The binder covers a largely helical surface in the C-terminal half of SKP1b, an SCF ubiquitin ligase complex protein from Amoebozoa. Nonpolar side chains make up much of this surface, with charged and polar ones among them. Every structure and outcome described here comes from computation, and none has been measured.

Target sequence: MSLVKLESSDEKVFEIEKEIACMSVTIKNMIEDIGESDAPIPLPNVTSTILEKVLDYCRHHHQHPSPQGDDKKDEKRLDDIPPYDRDFCKVDQPTLFELILAANYLDIKPLLDVTCKTVANMIRGKTPEEIRKIFNIKNDFTPEEEEQIRKENEWCEDKGGN

Starting minibinder, 80 residues: QPSSAYVKETFLKVFAVFAEHYKDYVDLDDDDTLAFFMYTFLSFLANSNKDFASFAKKFVKSKKEFEKLLKEAKEVLKNR

Modelled complex:
């Protein structure tokens, strides 16, 4: 079992199996660049709290590969999120956004996909006013701007297109 | 501390992934559709992260700035 050390932005060190860490293309490329080394790989854009969650995600998916085995393709359906991934994404909005940023930085496409899909599901079928309520945003638009935004968004609310 | 250029580049990359989840349901080449999804994602950012909140609030409050960002997002989606 080959282990790698990862150092978060707040200088916490995590050990993880190399195969699991390589779900991150960014980490994979860093390992390939440095070769065989015991030095921790610095991840300056990811806090320890977020890195721990990311590594838990990677461990789970390494241990529970897709039903199609390792030949899984990007079967992307907006409402088809596996049970583990749904529970994983049940976090507050700041944490969900930090996971999106971490997934992008670490280049973990399935994580980026499911976290972005989670945000997409939160807004599906919502009006701009409902979206503001979900994200706790004060309305700073004039009545004219609000009406224009409503007109532009009404056809998106039509369930015919989903 | 991320630069404003880095924040914008990161937003555009992540927004493109977000918008792609709707491409089978809606026409992302339609400016009104893309504006809706960009407004929505900016609203999510405005409440989610301090560095990106300042960025996002600029565009939610300014139609001109929003329309400029929309053109950039459209270019990113065309390239991938």
């Amino acid at each position: 079992m080959s282990l790698v050390k990862l150092e978060s932005s707040d200088e916490k060190v995590f050990e993880i199996e190399k195969e699991i860490a390589c779900m991150s293309v960014t980490i994979k490329n860093m390992i390939e660049d440095i070769g065989e080394s015991d030095a921790p790989i610095p991840l300056p854009n990811v806090t320890s709290t977020i890195l721990e969650k990311v590594l838990d995600y990677c461990r789970h998916h390494h241990q529970h590969p897709s039903p199609q085995g390792d030949d899984k393709k990007d079967e992307k359906r907006l409402d088809d999120i596996p049970p583990y991934d749904r529970d994983f994404c049940k976090v507050d909005q700041p944490t969900l956004f930090e996971l999106i940023l971490a997934a992008n930085y670490l280049d973990i496409k399935p994580l980026l996909d499911v976290t972005c899909k989670t945000v997409a599901n939160m807004i599906r079928g919502k009006t701009p006013e409902e979206i503001r309520k979900i994200f706790n945003i004060k309305n700073d638009f004039t009545p004219e701007e609000e009406e224009q935004i409503r007109k532009e968004n009404e056809w998106c609310e039509d369930k015919g297109g989903n | 501390q991320p630069s404003s250029a880095y924040v914008k580049e990161t937003f555009l990359k992540v927004f493109a992934v977000f918008a792609e989840h709707y491409k089978d349901y809606v026409d992302l080449d339609d400016d009104d559709t893309l504006a809706f999804f960009m407004y929505t994602f900016l609203s999510f950012l405005a409440n989610s992260n301090k560095d990106f909140a300042s960025f996002a609030k600029k565009f939610v409050k300014s139609k001109k700035e929003f329309e400029k960002l929309l053109k950039e997002a459209k270019e990113v989606l065309k390239n991938r």

Each trial makes one or two substitutions in the template, the best design up to that point, and is compared with it. Substituted residues always belong to the binder. The starting design is the first template and meets the target mainly through its first two helices.

Trial 1 puts leucine in place of Tyr22, in helix 1, and the variant is predicted to perform far better than the template. The tyrosine touches target Leu78 and Ala120 and hydrogen-bonds to the Ala120 backbone, whereas leucine rests against target Ala120 and Ile123. A compact nonpolar side chain probably suits this hydrophobic patch well enough to outweigh the lost bond. Other contacts also rearrange, with binder Tyr25 now reaching target Arg124. Leu22 is carried forward.

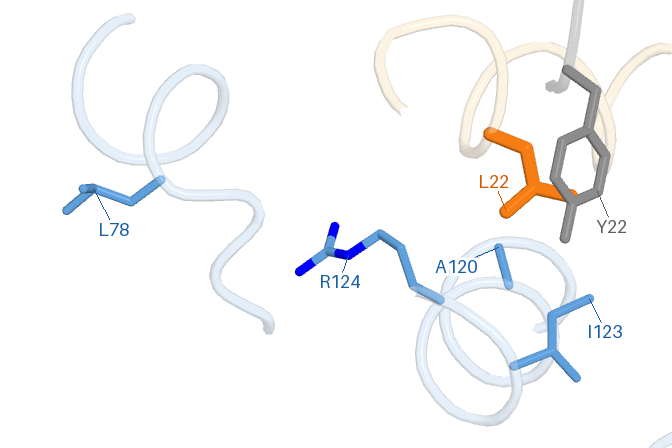
Leucine (orange) in place of Tyr22 (gray), with target Leu78, Ala120, Ile123 and Arg124 in blue. In every panel, a dashed line is a polar contact in that particular model; the description keeps to bonds found in a majority of the models.

Trial 2 introduces aspartate in place of Tyr25, also in helix 1, and predicted affinity goes up. Both side chains lie against target Arg124, but aspartate adds a salt bridge to it, and the backbone of binder His21 gains a hydrogen bond to the same arginine. Pairing of opposite charges is the likely benefit. Asp25 joins the template.

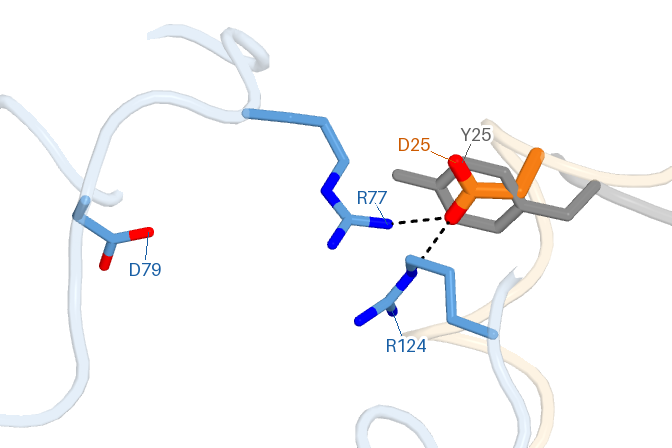
Aspartate in place of Tyr25, with target Arg77, Asp79 and Arg124.

Given methionine in place of His21 in trial 3, the binder is predicted to bind less well. This helix 1 histidine hydrogen-bonds to the side chain and backbone of target Asp113 and touches target Cys116 and Lys117. Methionine stays beside Asp113 and Lys117 but gives up those bonds and the cysteine contact. A long nonpolar side chain may be a poor match for such charged neighbours. His21 is retained.

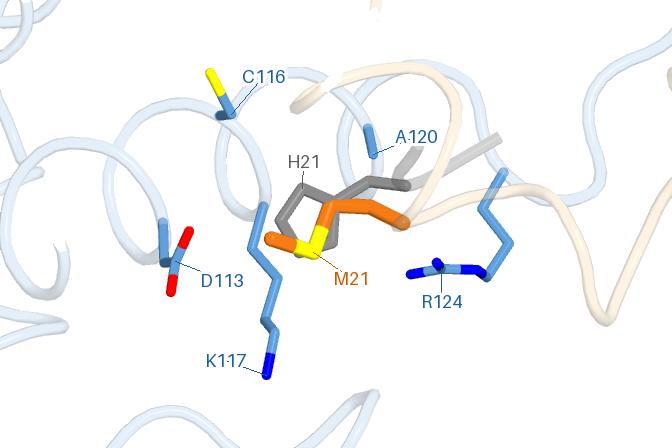
Methionine in place of His21, with target Asp113, Cys116 and Lys117.

Trial 4 places tyrosine at both Phe36 and Phe41, in helix 2, and computed affinity declines steeply. Of its target partners Pro128, Ile131 and Gly160, position 36 keeps only the proline, while position 41 loses its hold on target Phe97 and Val119. Added hydroxyl groups may be hard to accommodate against nonpolar surfaces, although the trial cannot apportion the loss. Neither substitution is kept.

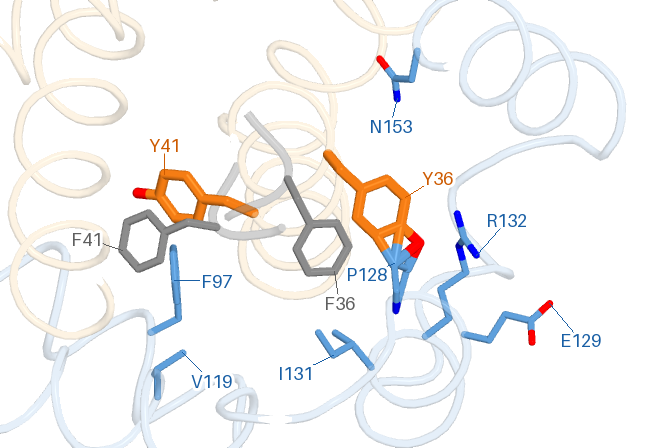
Tyrosines in place of Phe36 and Phe41, with target Phe97, Val119, Pro128 and Ile131.

Trial 5 combines asparagine in place of Asp24 with isoleucine in place of Phe41, and the variant is predicted to perform far worse. Position 24, in helix 1, has no lasting target contact in either form. Isoleucine fails to reach target Phe97 and Val119, and binder Phe18 separates from target Ala120 and Ile123. Both variants lacking Phe41 thus fare badly, which suggests that its ring matters, though neither isolates it. The template stands.

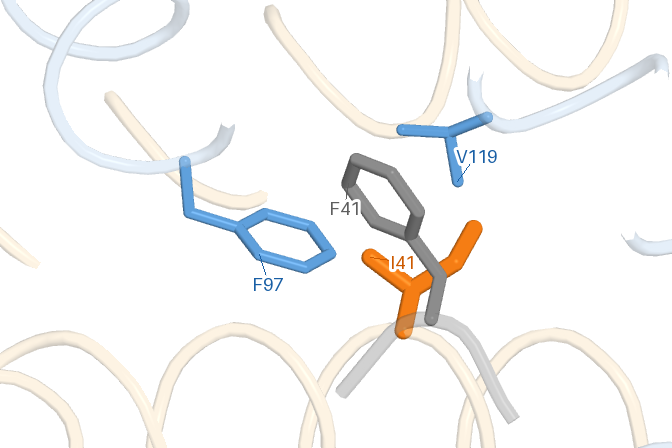
Isoleucine in place of Phe41, with target Phe97 and Val119.

Trial 6 tests leucine in place of Phe37, in helix 2, and predicted affinity is essentially flat. Phenylalanine sits against target Ile123, which leucine only grazes. The binder shifts on the target, losing some contacts while its Thr40 gains target Ile131 and its Phe44 gains target Gln93 and Leu96. These changes may offset one another. Phe37 stays.

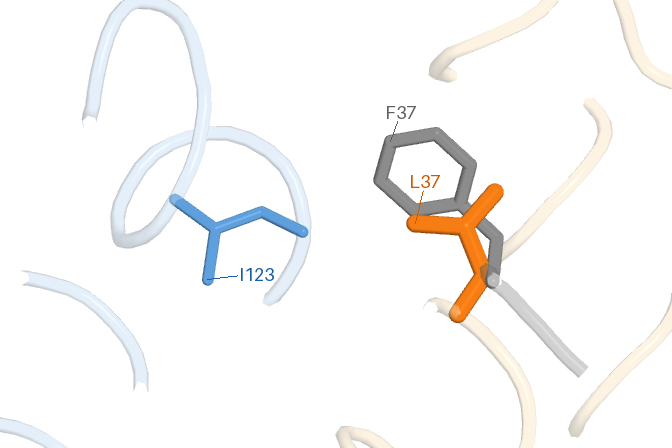
Leucine in place of Phe37, with target Ile123.

With glutamate in place of Lys63, in helix 4, the binder of trial 7 is expected to bind more weakly. Lysine lies against target Trp155, while glutamate makes no persistent contact here, and binder Phe66 also leaves the tryptophan. Loosening of helix 4 from this aromatic side chain plausibly accounts for the decline. The template is unchanged.

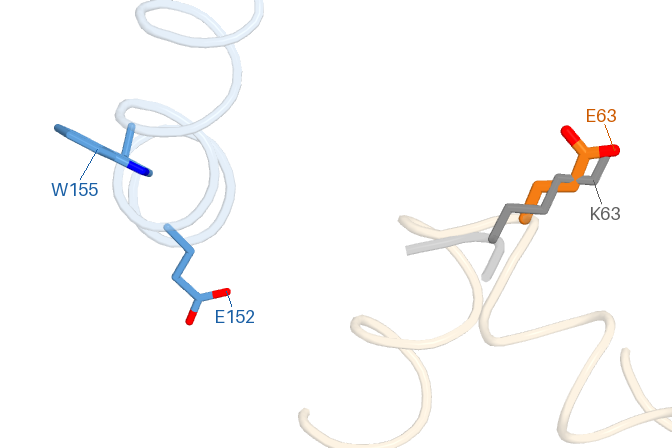
Glutamate in place of Lys63, with target Glu152 and Trp155.

Trial 8 has serine in place of Thr33, in helix 2, and computed affinity falls below that of the template. Neither residue holds a target contact, so there is no direct explanation. Binder Lys63 and Phe66 both part from target Trp155, however, hinting that removal of a methyl group alters how the binder sits. Thr33 is retained.

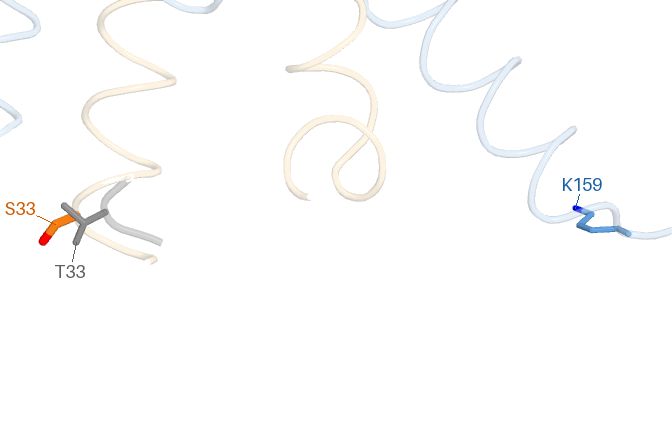
Serine in place of Thr33, with target Lys159.

Trial 9 sets lysine in place of Asn49, in the loop after helix 2, and the variant performs far worse in the predictions. Asparagine touches target Leu101. Lysine touches both that leucine and target Glu98, but forms no salt bridge, and neighbouring binder Ser48 loses target Pro94. The contacts do not fully explain so large a drop; a long charged side chain may disturb a turn that suits asparagine. The substitution is dropped.

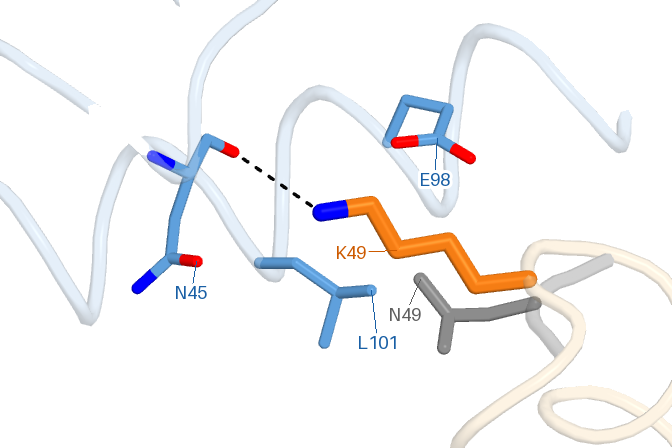
Lysine in place of Asn49, with target Asn45, Glu98 and Leu101.

In trial 10, glutamine in place of Asn47 leaves predicted affinity level. Near the end of helix 2, the asparagine only brushes target Phe135, Asn136 and Ile137, whereas the longer glutamine hydrogen-bonds to the Phe135 backbone. Such a bond may gain little over those the amide would otherwise make with water. Asn47 stays.

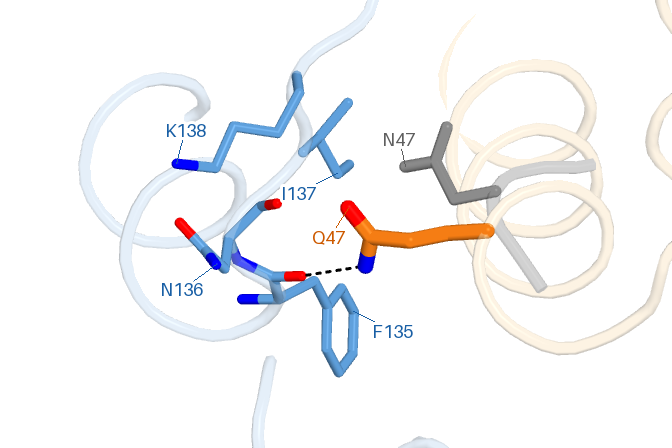
Glutamine in place of Asn47, with target Phe135, Asn136 and Ile137.

Given alanine in place of Leu45 and glutamate in place of Lys63 in trial 11, the binder is predicted to bind better. Alanine, in helix 2, preserves the leucine's contact with target Phe97, and this time glutamate keeps position 63 against target Trp155. Binder Tyr39, Thr40 and Phe44 gain target Ile137, Ile131 and Gln93, respectively. Because Glu63 alone is unfavorable on the same template, the gain probably depends on the smaller Ala45 letting helix 2 settle, either independently or together with the glutamate. Both substitutions enter the template.

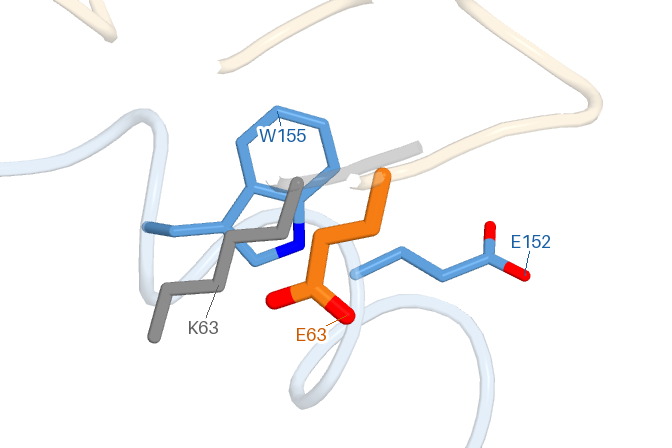
Glutamate in place of Lys63 in trial 11, with target Glu152 and Trp155.

Trial 12 puts lysine in place of Phe36, and computed affinity is on par with the new template. The ring's contacts with target Pro128 and Ile131 disappear, and lysine establishes none of its own. That packing therefore seems to contribute little, which casts further suspicion on position 41 in trial 4. The lysine is not adopted.

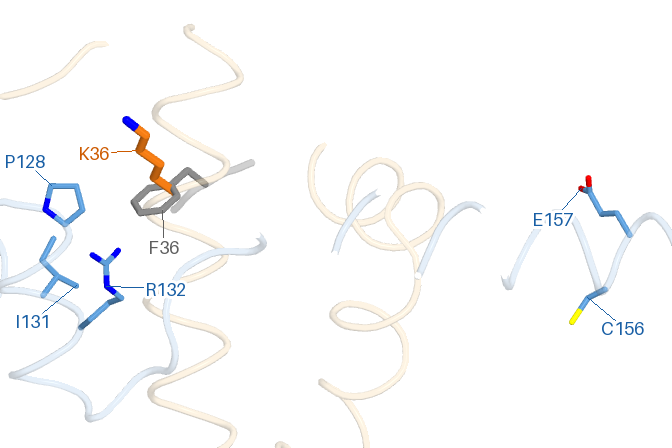
Lysine in place of Phe36, with target Pro128, Ile131 and Arg132.

Trial 13 pairs serine in place of Val14, in helix 1, with leucine in place of Phe52, in helix 3, and predicted performance is far worse. Valine nestles against target Ile100 and Asn104, while serine offers only a hydrogen bond to Asn104. Leucine keeps the ring's target partners, Phe97 and Leu101. Binder Phe41 and Phe44 also lose target Val119 and Ile100, respectively. Thinner hydrophobic packing is a likely cause, but either substitution could be responsible. Both are discarded.

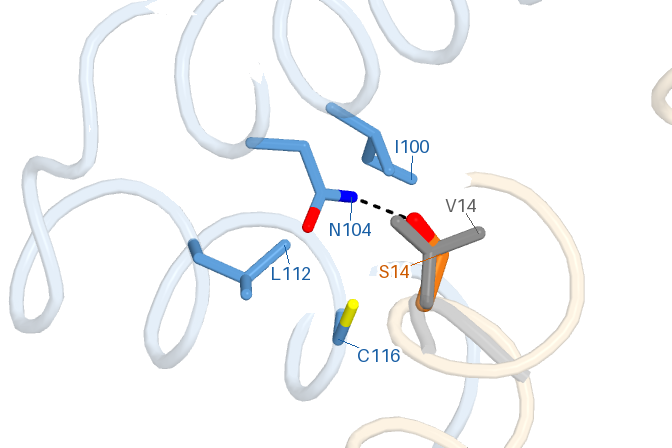
Serine in place of Val14, with target Ile100, Asn104, Leu112 and Cys116.

Trial 14 carries serine in place of His21 and leucine in place of Phe37, and predicted affinity holds steady. Serine keeps the backbone hydrogen bond to target Arg124 but loses target Asp113 and Lys117, and leucine again only skims target Ile123. A new hydrogen bond from binder Tyr6 to target Asn45 may compensate. The Asp113 bonds appear dispensable here, and a small polar residue may suit the site better than methionine does. The template stands.

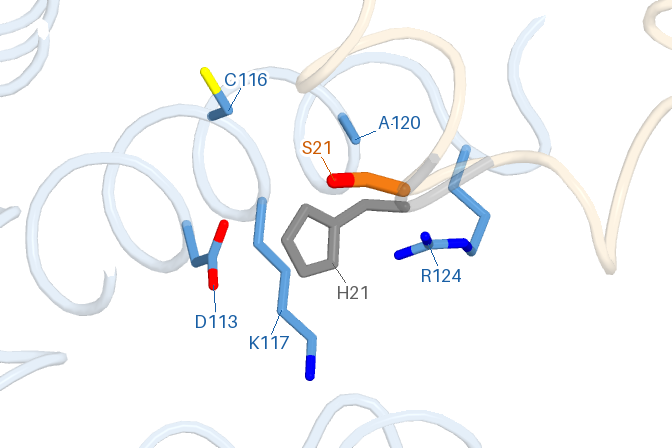
Serine in place of His21, with target Asp113, Lys117 and Arg124.

With isoleucine in place of Ser48, at the end of helix 2, the binder of trial 15 is expected to bind much as before. Isoleucine retains the serine's contacts with target Pro94 and Phe97 and adds target Gln93. Binder Leu22, Tyr39 and Thr40 give up some packing, so the local gain may be paid for elsewhere. Ser48 stays.

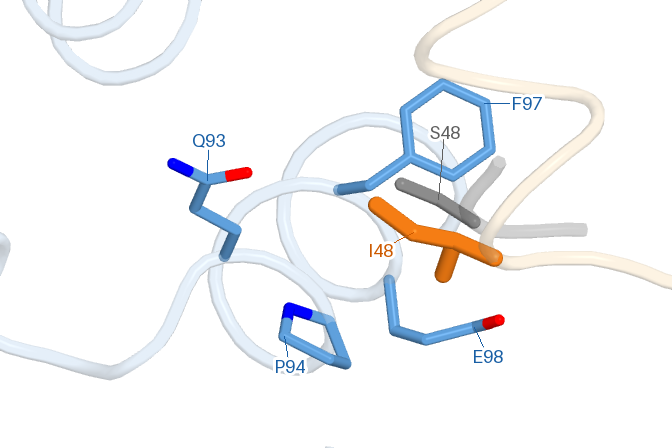
Isoleucine in place of Ser48, with target Gln93, Pro94 and Phe97.

Trial 16 uses methionine in place of Phe36, and computed affinity roughly matches the template. Methionine keeps target Pro128 but not target Ile131. As with lysine, the result suggests that a flexible side chain can stand in for the ring. The template keeps Phe36.

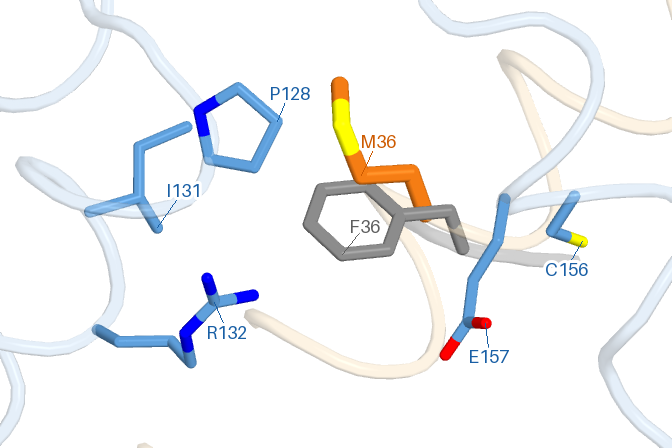
Methionine in place of Phe36, with target Pro128, Ile131 and Arg132.

Trial 17 introduces isoleucine in place of Ala35, in helix 2, and the variant is predicted to perform on par with the template. Neither side chain engages the target, so the added nonpolar bulk presumably has nothing there to bury itself against. Ala35 is retained.

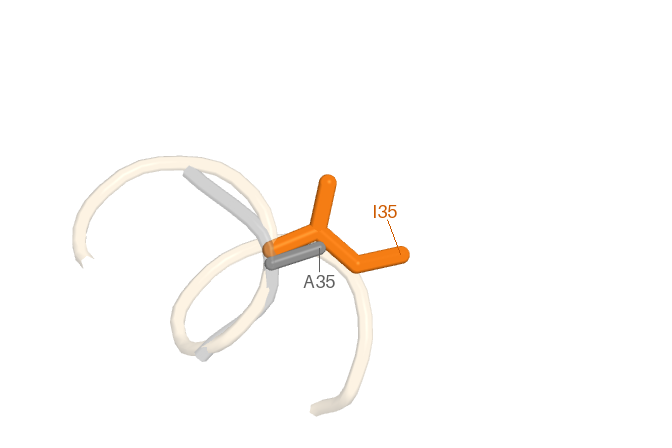
Isoleucine in place of Ala35, with the old binder laid onto the new pose and no target residue near enough to draw.

In trial 18, isoleucine in place of Phe44 leaves predicted affinity about the same. From helix 2, the ring reaches target Gln93, Leu96, Phe97, Ile100, Val119 and Phe135, of which isoleucine keeps only Phe135. Binder Val60 gains target Asp140, but further packing is lost elsewhere, and the contacts do not explain the tolerance. The substitution is not carried forward.

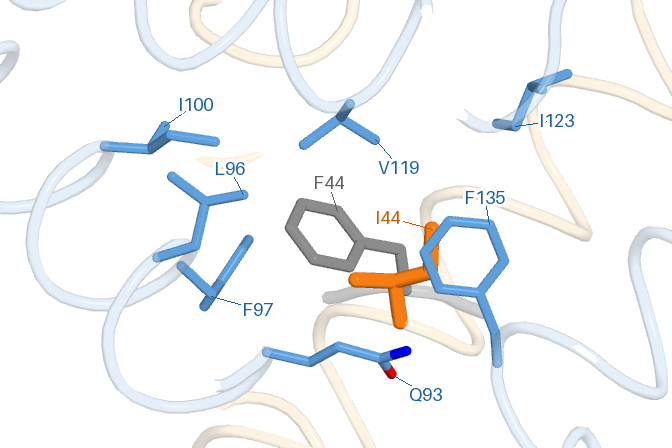
Isoleucine in place of Phe44, with target Gln93, Leu96, Phe97, Ile100, Val119 and Phe135.

The best design overall is that of trial 11, which carries Leu22, Asp25, Ala45 and Glu63. It is predicted to bind far better than the starting design, and its interface is modelled with confidence.

Final sequence: QPSSAYVKETFLKVFAVFAEHLKDDVDLDDDDTLAFFMYTFLSFAANSNKDFASFAKKFVKSEKEFEKLLKEAKEVLKNR

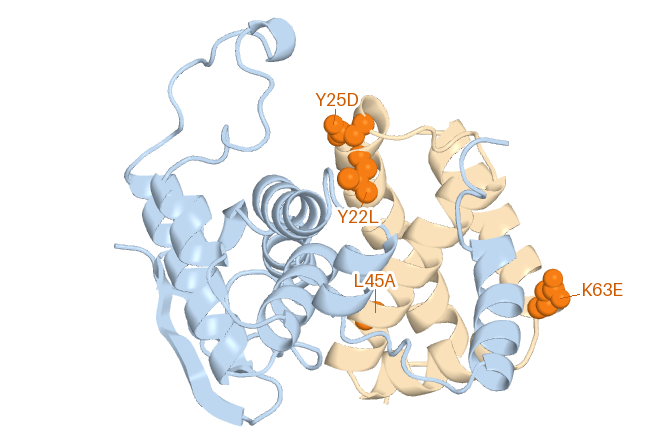
The final complex, with the target pale blue, the binder pale orange and the side chains that differ from the start as orange spheres.

The predictions favor a binder that lays two largely nonpolar helical faces across target Phe97, Ile100, Cys116, Val119, Ala120 and Ile123. In binder helix 1, Val14, Val17 and Phe18 supply this packing, leucine is preferred to tyrosine at position 22, and an acidic residue at 25 pairs with target Arg124. Around target Phe97, the favored binder residues are phenylalanine at 41 and 52 and a small alanine at 45, although the evidence for these, as for Val14, comes from paired substitutions. Asparagine suits binder position 49, and helix 4 does best when it stays against target Trp155.

The predictions disfavor methionine at binder position 21, serine at 33, lysine at 49, glutamate at 63 without Ala45, and the paired changes that remove Phe41 or both Val14 and Phe52. Binder positions 35, 36, 37, 44, 47 and 48 each accept at least one replacement with no clear change in predicted affinity, so a residue's contacts alone are an unreliable guide to its importance.